# Shaping a nanobody against ribosomal protein uS19

The target is small ribosomal subunit protein uS19: MSRSVKKPPFCAPHVLRLANRVIASNRTSVVINIHSRSSVILNKFVGLTFGVYNGKTYVPVKVTDNIVGRKFGEFSPTRRFLGHAGDKKVSRKG

The starting nanobody, numbered sequentially rather than by an antibody scheme, is: QVQLQESGGGLVQAGGSLRLSCTTSGRTFSALFMSWFRQAPGEEREFVGAIEWNDGDLYYADSVKGRFTISRDNAKNTFYLQMNSLKTEDTAVYYCAARVELSGPRGRLVNYWGQGTQVTVSS

In silico complex, binder last:
């Protein structure tokens, strides 16, 4: 049985360029708006905040260690998810 | 640790050119970015430009695009800023910086800074 082959993580070139500019310029308070939901969250993005487009708005995603390797789209639900208020069973503040 | 030393600063007339150098030393060099920043008196430190070390991608502040060029010589561990068409507003202390990713689960990015070199552009 072969082990899984390591592949480089996909990150769209425009996402990399925007993030690299923020990292290089030391402006980590800037929200980086992106449309690429399929890009993988890279380790060098830890500490940055991305606005991830969901078809209507940019959802802020603060990158932490525990989400590295997942895709940005996992954290920016589509608008139909927001319109299903009757399904909420528990909502806790704070 | 990474040690950085700038050189090449000085006095130059407007419209002139100057080349800054930044030599790196110390541990195995693993910077994500090598960058130039500048700071005029009473102002915040301003990004000038950077190179992503592994890919060679270049980034410039809008104020210097087309006038400044970043390059490197890997064999000499040297990072350059070629400044052309200099203006009096380019007068500042110029700093070389290395942005290094430290290992660990928190993914820390740390800056190492040089001491700076003065560039003065006279009219």
């Amino acid at each position: 049985m072969s082990r899984s082959v390591k592949k480089p993580p996909f990150c769209a070139p425009h996402v990399l360029r925007l993030a690299n500019r923020v990292i290089a310029s030391n402006r980590t308070s800037v929200v980086i708006n992106i449309h690429s939901r399929s890009s993988v969250i890279l380790n060098k993005f830890v500490g940055l905040t991305f606005g991830v487009y969901n078809g209507k708005t940019y959802v802020p995603v603060k990158v932490t260690d525990n989400i590295v390797g997942r895709k940005f789209g996992e954290f920016s639900p589509t608008r139909r998810f927001l319109g299903h208020a009757g399904d909420k069973k528990v909502s806790r503040k704070g | 640790q990474v040690q950085l030393q700038e050189s090449g600063g000085g006095l130059v007339q407007a419209g002139g050119s100057l080349r800054l150098s930044c030599t790196t030393s110390g541990r195995t060099f693993s910077a994500l970015f090598m960058s130039w920043f500048r700071q005029a008196p009473g102002e915040e430190r301003e990004f000038v430009g950077a190179i992503e070390w592994n890919d060679g991608d270049l980034y410039y502040a809008d104020s210097v695009k087309g006038r400044f060029t970043i390059s490197r010589d890997n064999a000499k561990n040297t990072f350059y800023l070629q400044m052309n068409s200099l203006k009096t507003e380019d007068t500042a202390v110029y700093y070389c910086a290395a942005r290094v990713e430290l290992s660990g689960p928190r993914g820390r990015l740390v800056n190492y800074w040089g001491q700076g070199t003065q560039v003065t552009v006279s009219s």

Every structure here is computed, and every binding outcome is inferred from those models rather than measured.

## Charged side chains in CDR3 and CDR2

The first mutant, Glu101Arg, reverses the charge of a CDR3 residue that hydrogen-bonds to the target's Asn43. Predicted affinity is essentially unchanged, so the starting design remains the incumbent, the best design so far. The arginine only grazes target Asn43 and Lys44, which suggests that the original hydrogen bond contributes little.

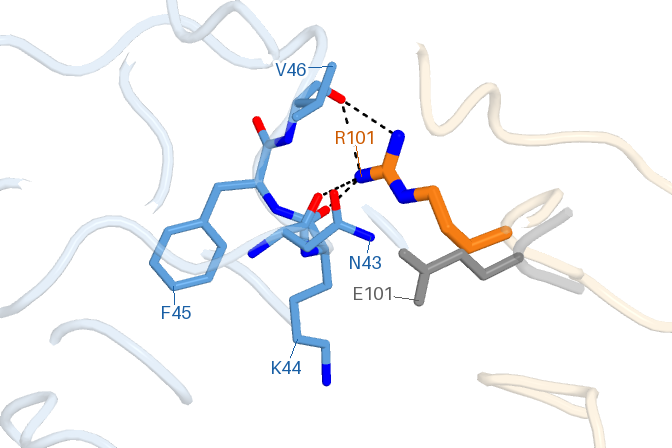
Glu101Arg, with the old side chain in gray, the new one in orange, and target residues Asn43 to Val46 in blue. Only one of the repeated predictions is pictured each time, with dashes for its possible hydrogen bonds; the text counts only contacts that most of the models share.

Glu52Asp/Pro105Leu shortens a CDR2 glutamate that hydrogen-bonds to target Asn20 and forms a salt bridge with Lys44, and replaces a CDR3 proline with no lasting target contact. The pair performs about as well as the incumbent in silico and is not kept. Asp52 just brushes Asn20, while Leu105 stays unengaged. Unless the substitutions offset each other, both polar links appear dispensable.

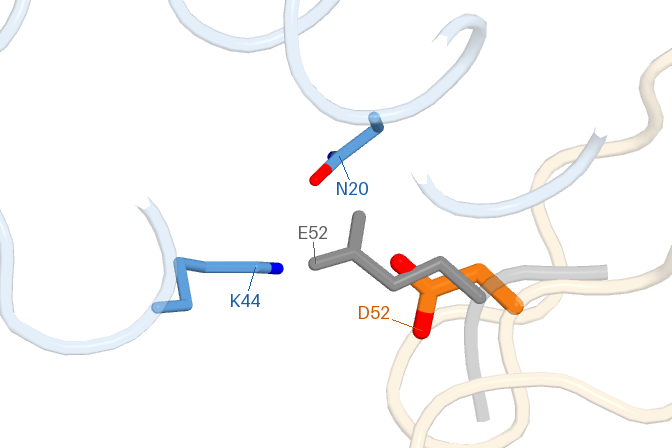
Glu52Asp beside the target's Asn20 and Lys44.

## CDR1 and CDR3 beside the target's helices

Phe33Leu replaces a CDR1 ring that rests against Asn20, Ile23 and Ala24 on a target helix. Predicted affinity decreases sharply. The mutant cannot be placed reliably on the target, perhaps because a smaller, branched side chain cannot cover the helix as a flat ring does.

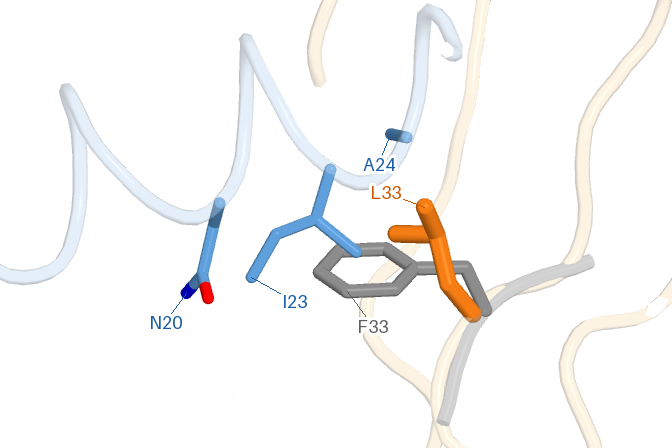
Phe33Leu laid onto the incumbent's pose, with target Asn20, Ile23 and Ala24.

Met34Ile/Glu101Leu changes a CDR1 methionine with no consistent target contact and the glutamate bonded to target Asn43. This mutant outperforms the incumbent in silico, and both substitutions carry forward. Leu101 lies against target Asn43 and Lys44, Ile34 remains out of contact, and the binder's Glu52 loses its hydrogen bond to Asn20. Leucine may suit the hydrocarbon stretch of the lysine, though Ile34 could also help indirectly.

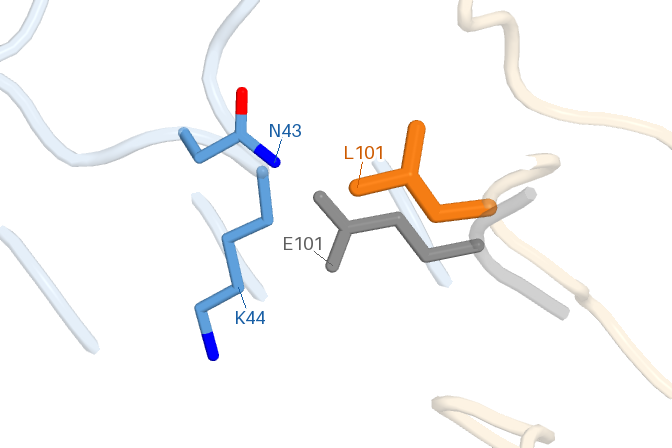
Glu101Leu next to the target's Asn43 and Lys44.

## Around the target helix from Arg17 to Ala24

Leu58Val/Tyr59Asn alters neighbors in CDR2. The backbone of Leu58 hydrogen-bonds to target Arg17, while Tyr59 lies across Arg17, Asn20 and Arg21 and hydrogen-bonds to Asn20. The pair is predicted to destabilize the complex severely, and no dependable binding arrangement emerges. Losing the broad ring is a plausible cause, but this mutant alone cannot separate the two changes.

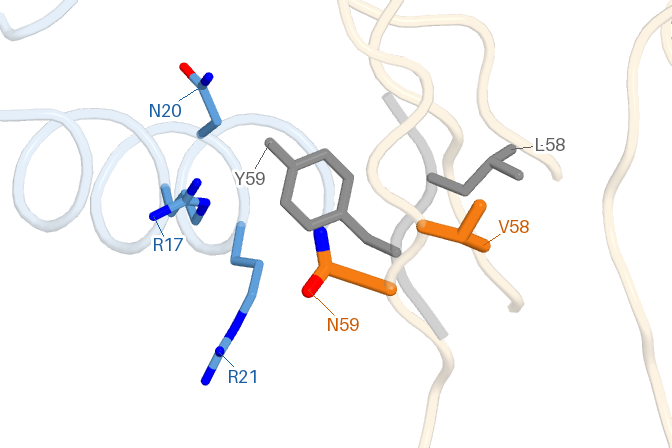
Leu58Val/Tyr59Asn with target Arg17, Asn20 and Arg21.

Tyr59Val/Leu109Met changes the same tyrosine along with a CDR3 leucine that touches target Ile23. Predicted affinity decreases. Met109 still meets Ile23, and Val59 reaches Asn20 and Arg21 but gives up Arg17 and the hydrogen bond. Thinner coverage of the helix may explain the decline, although the methionine could share the blame.

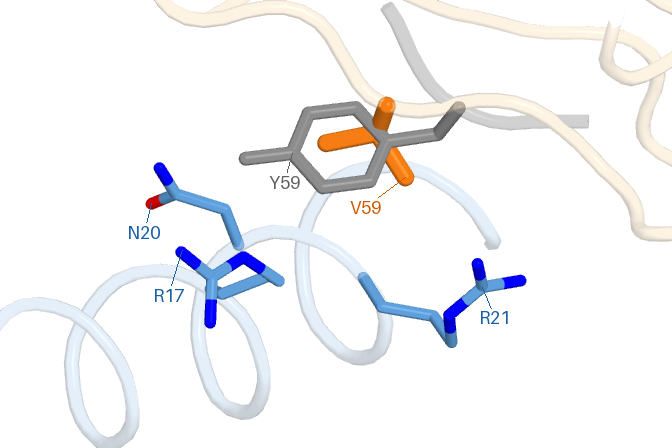
Tyr59Val alongside the target's Arg17, Asn20 and Arg21.

Phe33Tyr adds a hydroxyl to the ring that sits on target Asn20, Ile23 and Ala24. It is expected to reduce affinity greatly. The modelled placement becomes uncertain, possibly because this site has neither room nor a partner for a polar tip. Together with the leucine result, this suggests a close fit to phenylalanine.

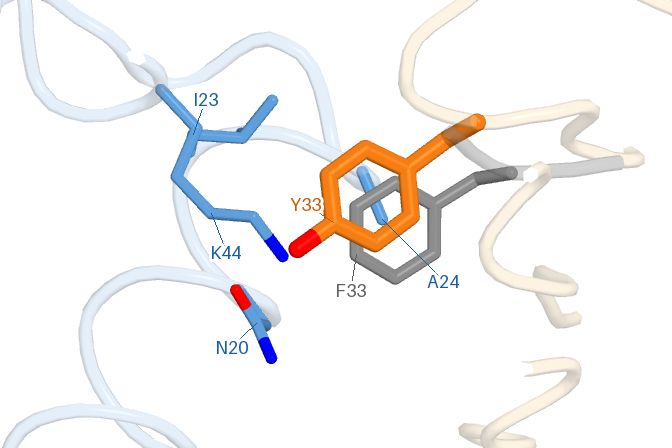
Phe33Tyr among target Asn20, Ile23, Ala24 and Lys44.

Glu52Tyr puts an aromatic ring in place of the acid paired with target Lys44. The mutant underperforms badly in silico and yields no trustworthy complex. Since aspartate was tolerated without the salt bridge, the likelier problem is added bulk, or the loss of negative charge near the lysine.

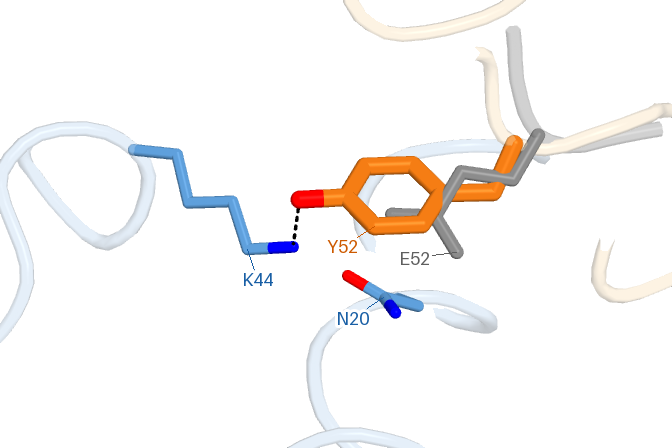
Glu52Tyr near the target's Asn20 and Lys44.

Leu58Thr places a small polar side chain where the binder's backbone bonds to target Arg17. Predicted affinity holds roughly level, and the incumbent stays. Thr58 makes no persistent target contact, so neither the leucine nor that backbone bond seems to matter much.

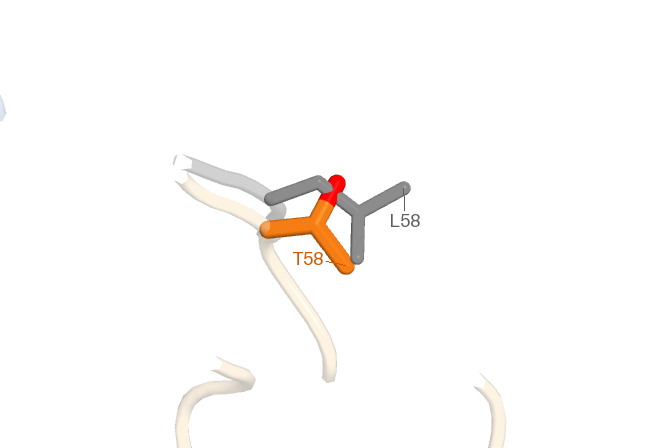
Leu58Thr, with no target residue near enough to be drawn.

Tyr59Asn, now on its own, removes the ring spanning target Arg17, Asn20 and Arg21. Predicted affinity decreases steeply, and the binding geometry is unresolved. This substitution is therefore enough to account for the Leu58Val/Tyr59Asn result. Asparagine can form hydrogen bonds, but it probably lacks the reach and flat surface that suit the two arginines.

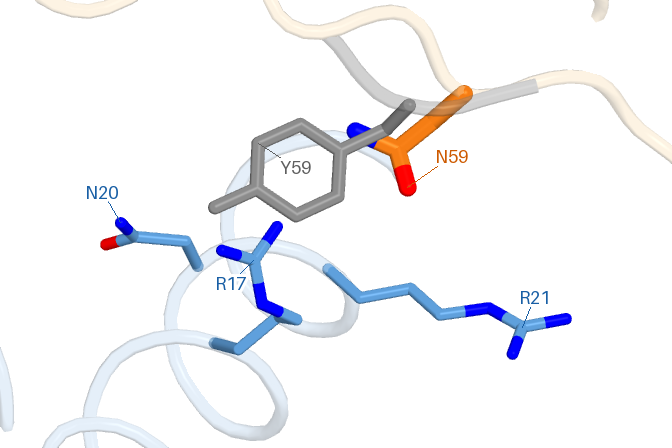
Tyr59Asn with the target's Arg17, Asn20 and Arg21.

Glu52Leu/Arg99Leu removes two charges from the binder: the partner of target Lys44, and a CDR3 arginine that hydrogen-bonds to target Asn26 and the backbone of Ile23. The pair is predicted to destabilize the complex greatly, leaving no credible docked structure. Leucine side chains cannot replace these polar interactions, though the cost of each substitution is unknown.

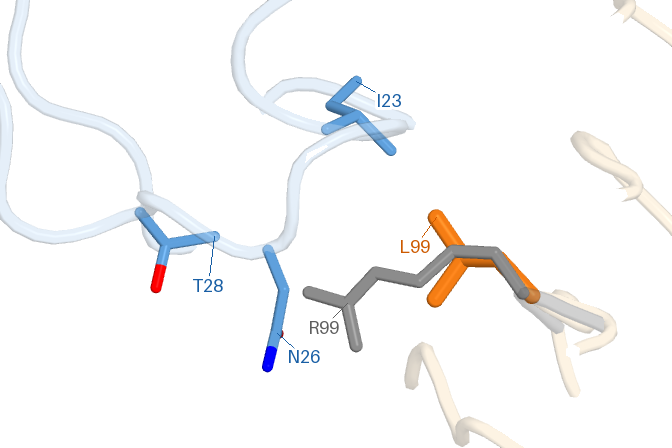
Arg99Leu superimposed on the incumbent's pose, with target Ile23, Asn26 and Thr28.

Ser35Leu/Tyr59Gln replaces a CDR1 serine bonded to the backbone of target Ala24, together with the tyrosine lying along the helix. It is expected to reduce affinity substantially, and the model is too uncertain to show new contacts. Leucine may crowd the serine's site, and glutamine may share asparagine's shortcomings; either could suffice.

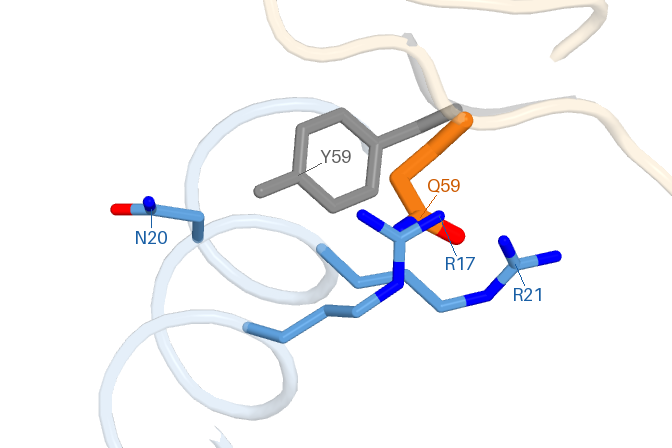
Tyr59Gln overlaid on the incumbent's pose, with target Arg17, Asn20 and Arg21.

Tyr59Asp/Leu109Arg puts charges in place of that tyrosine and the leucine touching target Ile23. The mutant underperforms by a wide margin in silico, with no convincing placement. Any attraction between aspartate and the target's arginines apparently cannot make up for the missing ring, a charge beside nonpolar Ile23, or both.

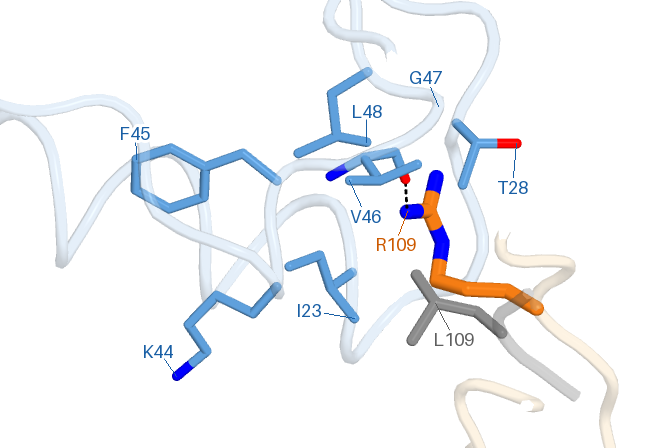
Leu109Arg with target residues including Ile23, Lys44, Val46 and Leu48.

## Along CDR3 and CDR1

Gly107Ser adds a small hydroxyl-bearing side chain at a CDR3 position with no regular target contact. Predicted affinity increases markedly, and the substitution joins Met34Ile/Glu101Leu in the incumbent. Ser107 nestles against target Val46 and hydrogen-bonds to Asp65 through both backbone and side chain. These links probably provide an extra anchor, and replacing a flexible glycine may also steady the loop.

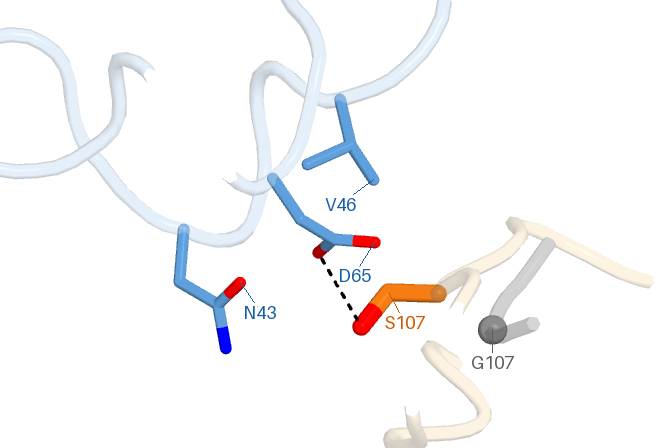
Gly107Ser beside the target's Asn43, Val46 and Asp65.

Leu109Phe enlarges the side chain resting on target Ile23. It is expected to reduce affinity and is set aside. The ring contacts target Lys44 instead, suggesting that an aliphatic chain fits beside Ile23 more readily than a rigid aromatic one.

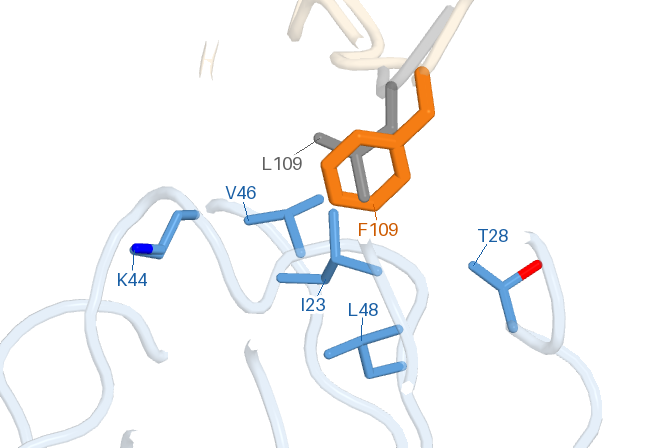
Leu109Phe among target Ile23, Thr28, Lys44, Val46 and Leu48.

Leu32Tyr swaps a CDR1 leucine in contact with target Lys44 for an aromatic residue. The mutant underperforms in silico. Tyr32 keeps that contact, but the binder's Leu101 loses Lys44 and its Ser107 loses Val46, so the larger residue may nudge CDR3 out of position.

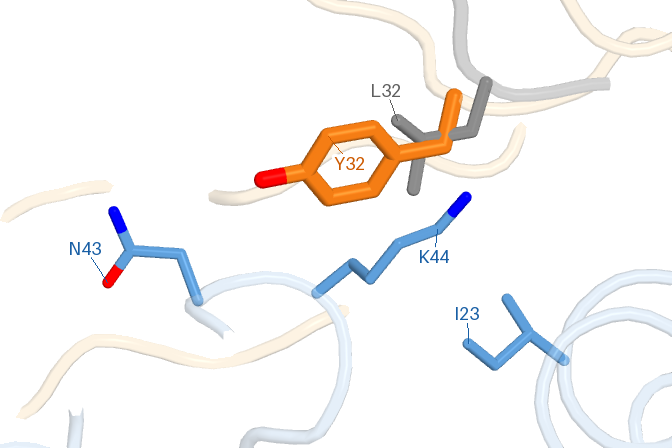
Leu32Tyr near the target's Ile23, Asn43 and Lys44.

Ala31Val/Asn111Phe changes a CDR1 alanine with no sustained target contact and a CDR3 asparagine that only skims target Asn26. The pair is expected to enhance affinity and becomes the incumbent. Phe111 settles against the target loop at Ser25 and Asn26, while Val31 stays unengaged. The binder's Arg99 loses its bond to Asn26, and Leu101 its contact with Lys44. The new ring plausibly outweighs those losses, although its effect is not isolated from the valine's.

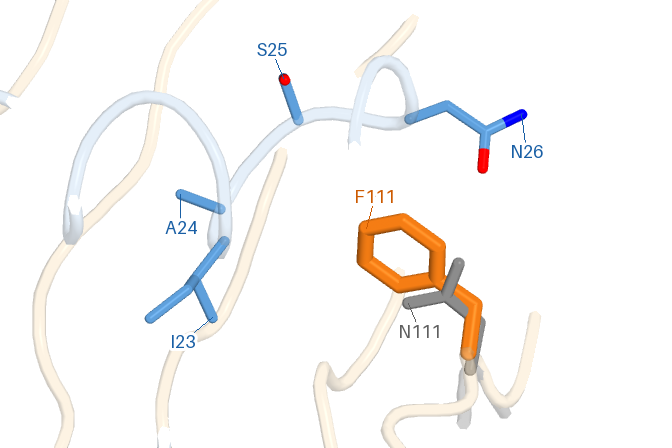
Asn111Phe with target Ile23, Ala24, Ser25 and Asn26.

## The whole interface

The best design overall carries Ala31Val/Met34Ile/Glu101Leu/Gly107Ser/Asn111Phe. It far outperforms the starting nanobody in silico, and its interface is predicted with confidence.

Its sequence is: QVQLQESGGGLVQAGGSLRLSCTTSGRTFSVLFISWFRQAPGEEREFVGAIEWNDGDLYYADSVKGRFTISRDNAKNTFYLQMNSLKTEDTAVYYCAARVLLSGPRSRLVFYWGQGTQVTVSS

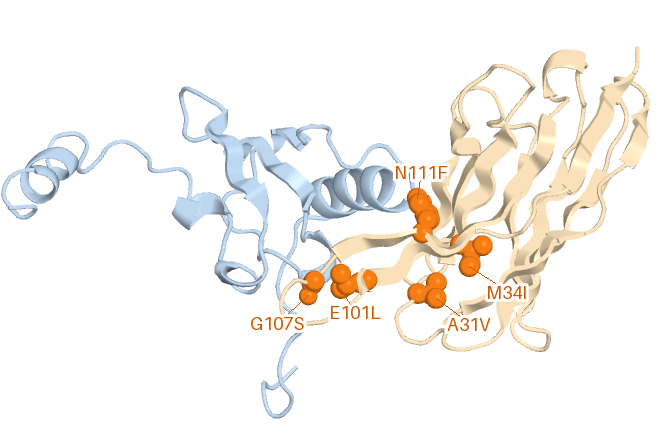
The final complex, with the target in pale blue, the binder in pale orange, and side chains that differ from the start as orange spheres.

The predictions favor aromatic cover for the target helix from Arg17 to Ala24, supplied by phenylalanine at binder position 33 and tyrosine at 59. Where that helix gives way to a loop, the favored design surrounds it with Phe37, Phe47 and Phe111, while Ser35 and Arg99 hydrogen-bond to the target's backbone.

In CDR3, the clearest predicted gain comes from serine at 107, which reaches target Val46 and Asp65. The models also favor leucine at 109 against target Ile23 and, less certainly, leucine at 101 against Asn43. In CDR2, either acidic residue appears acceptable at 52.

The changes to avoid, on these predictions, are shrinking or hydroxylating the binder's Phe33, trading Tyr59 for a smaller residue, and placing bulky rings at 32, 52 or 109. Leucines at 35, 52 and 99 are also suspect, though each was tried only alongside another substitution.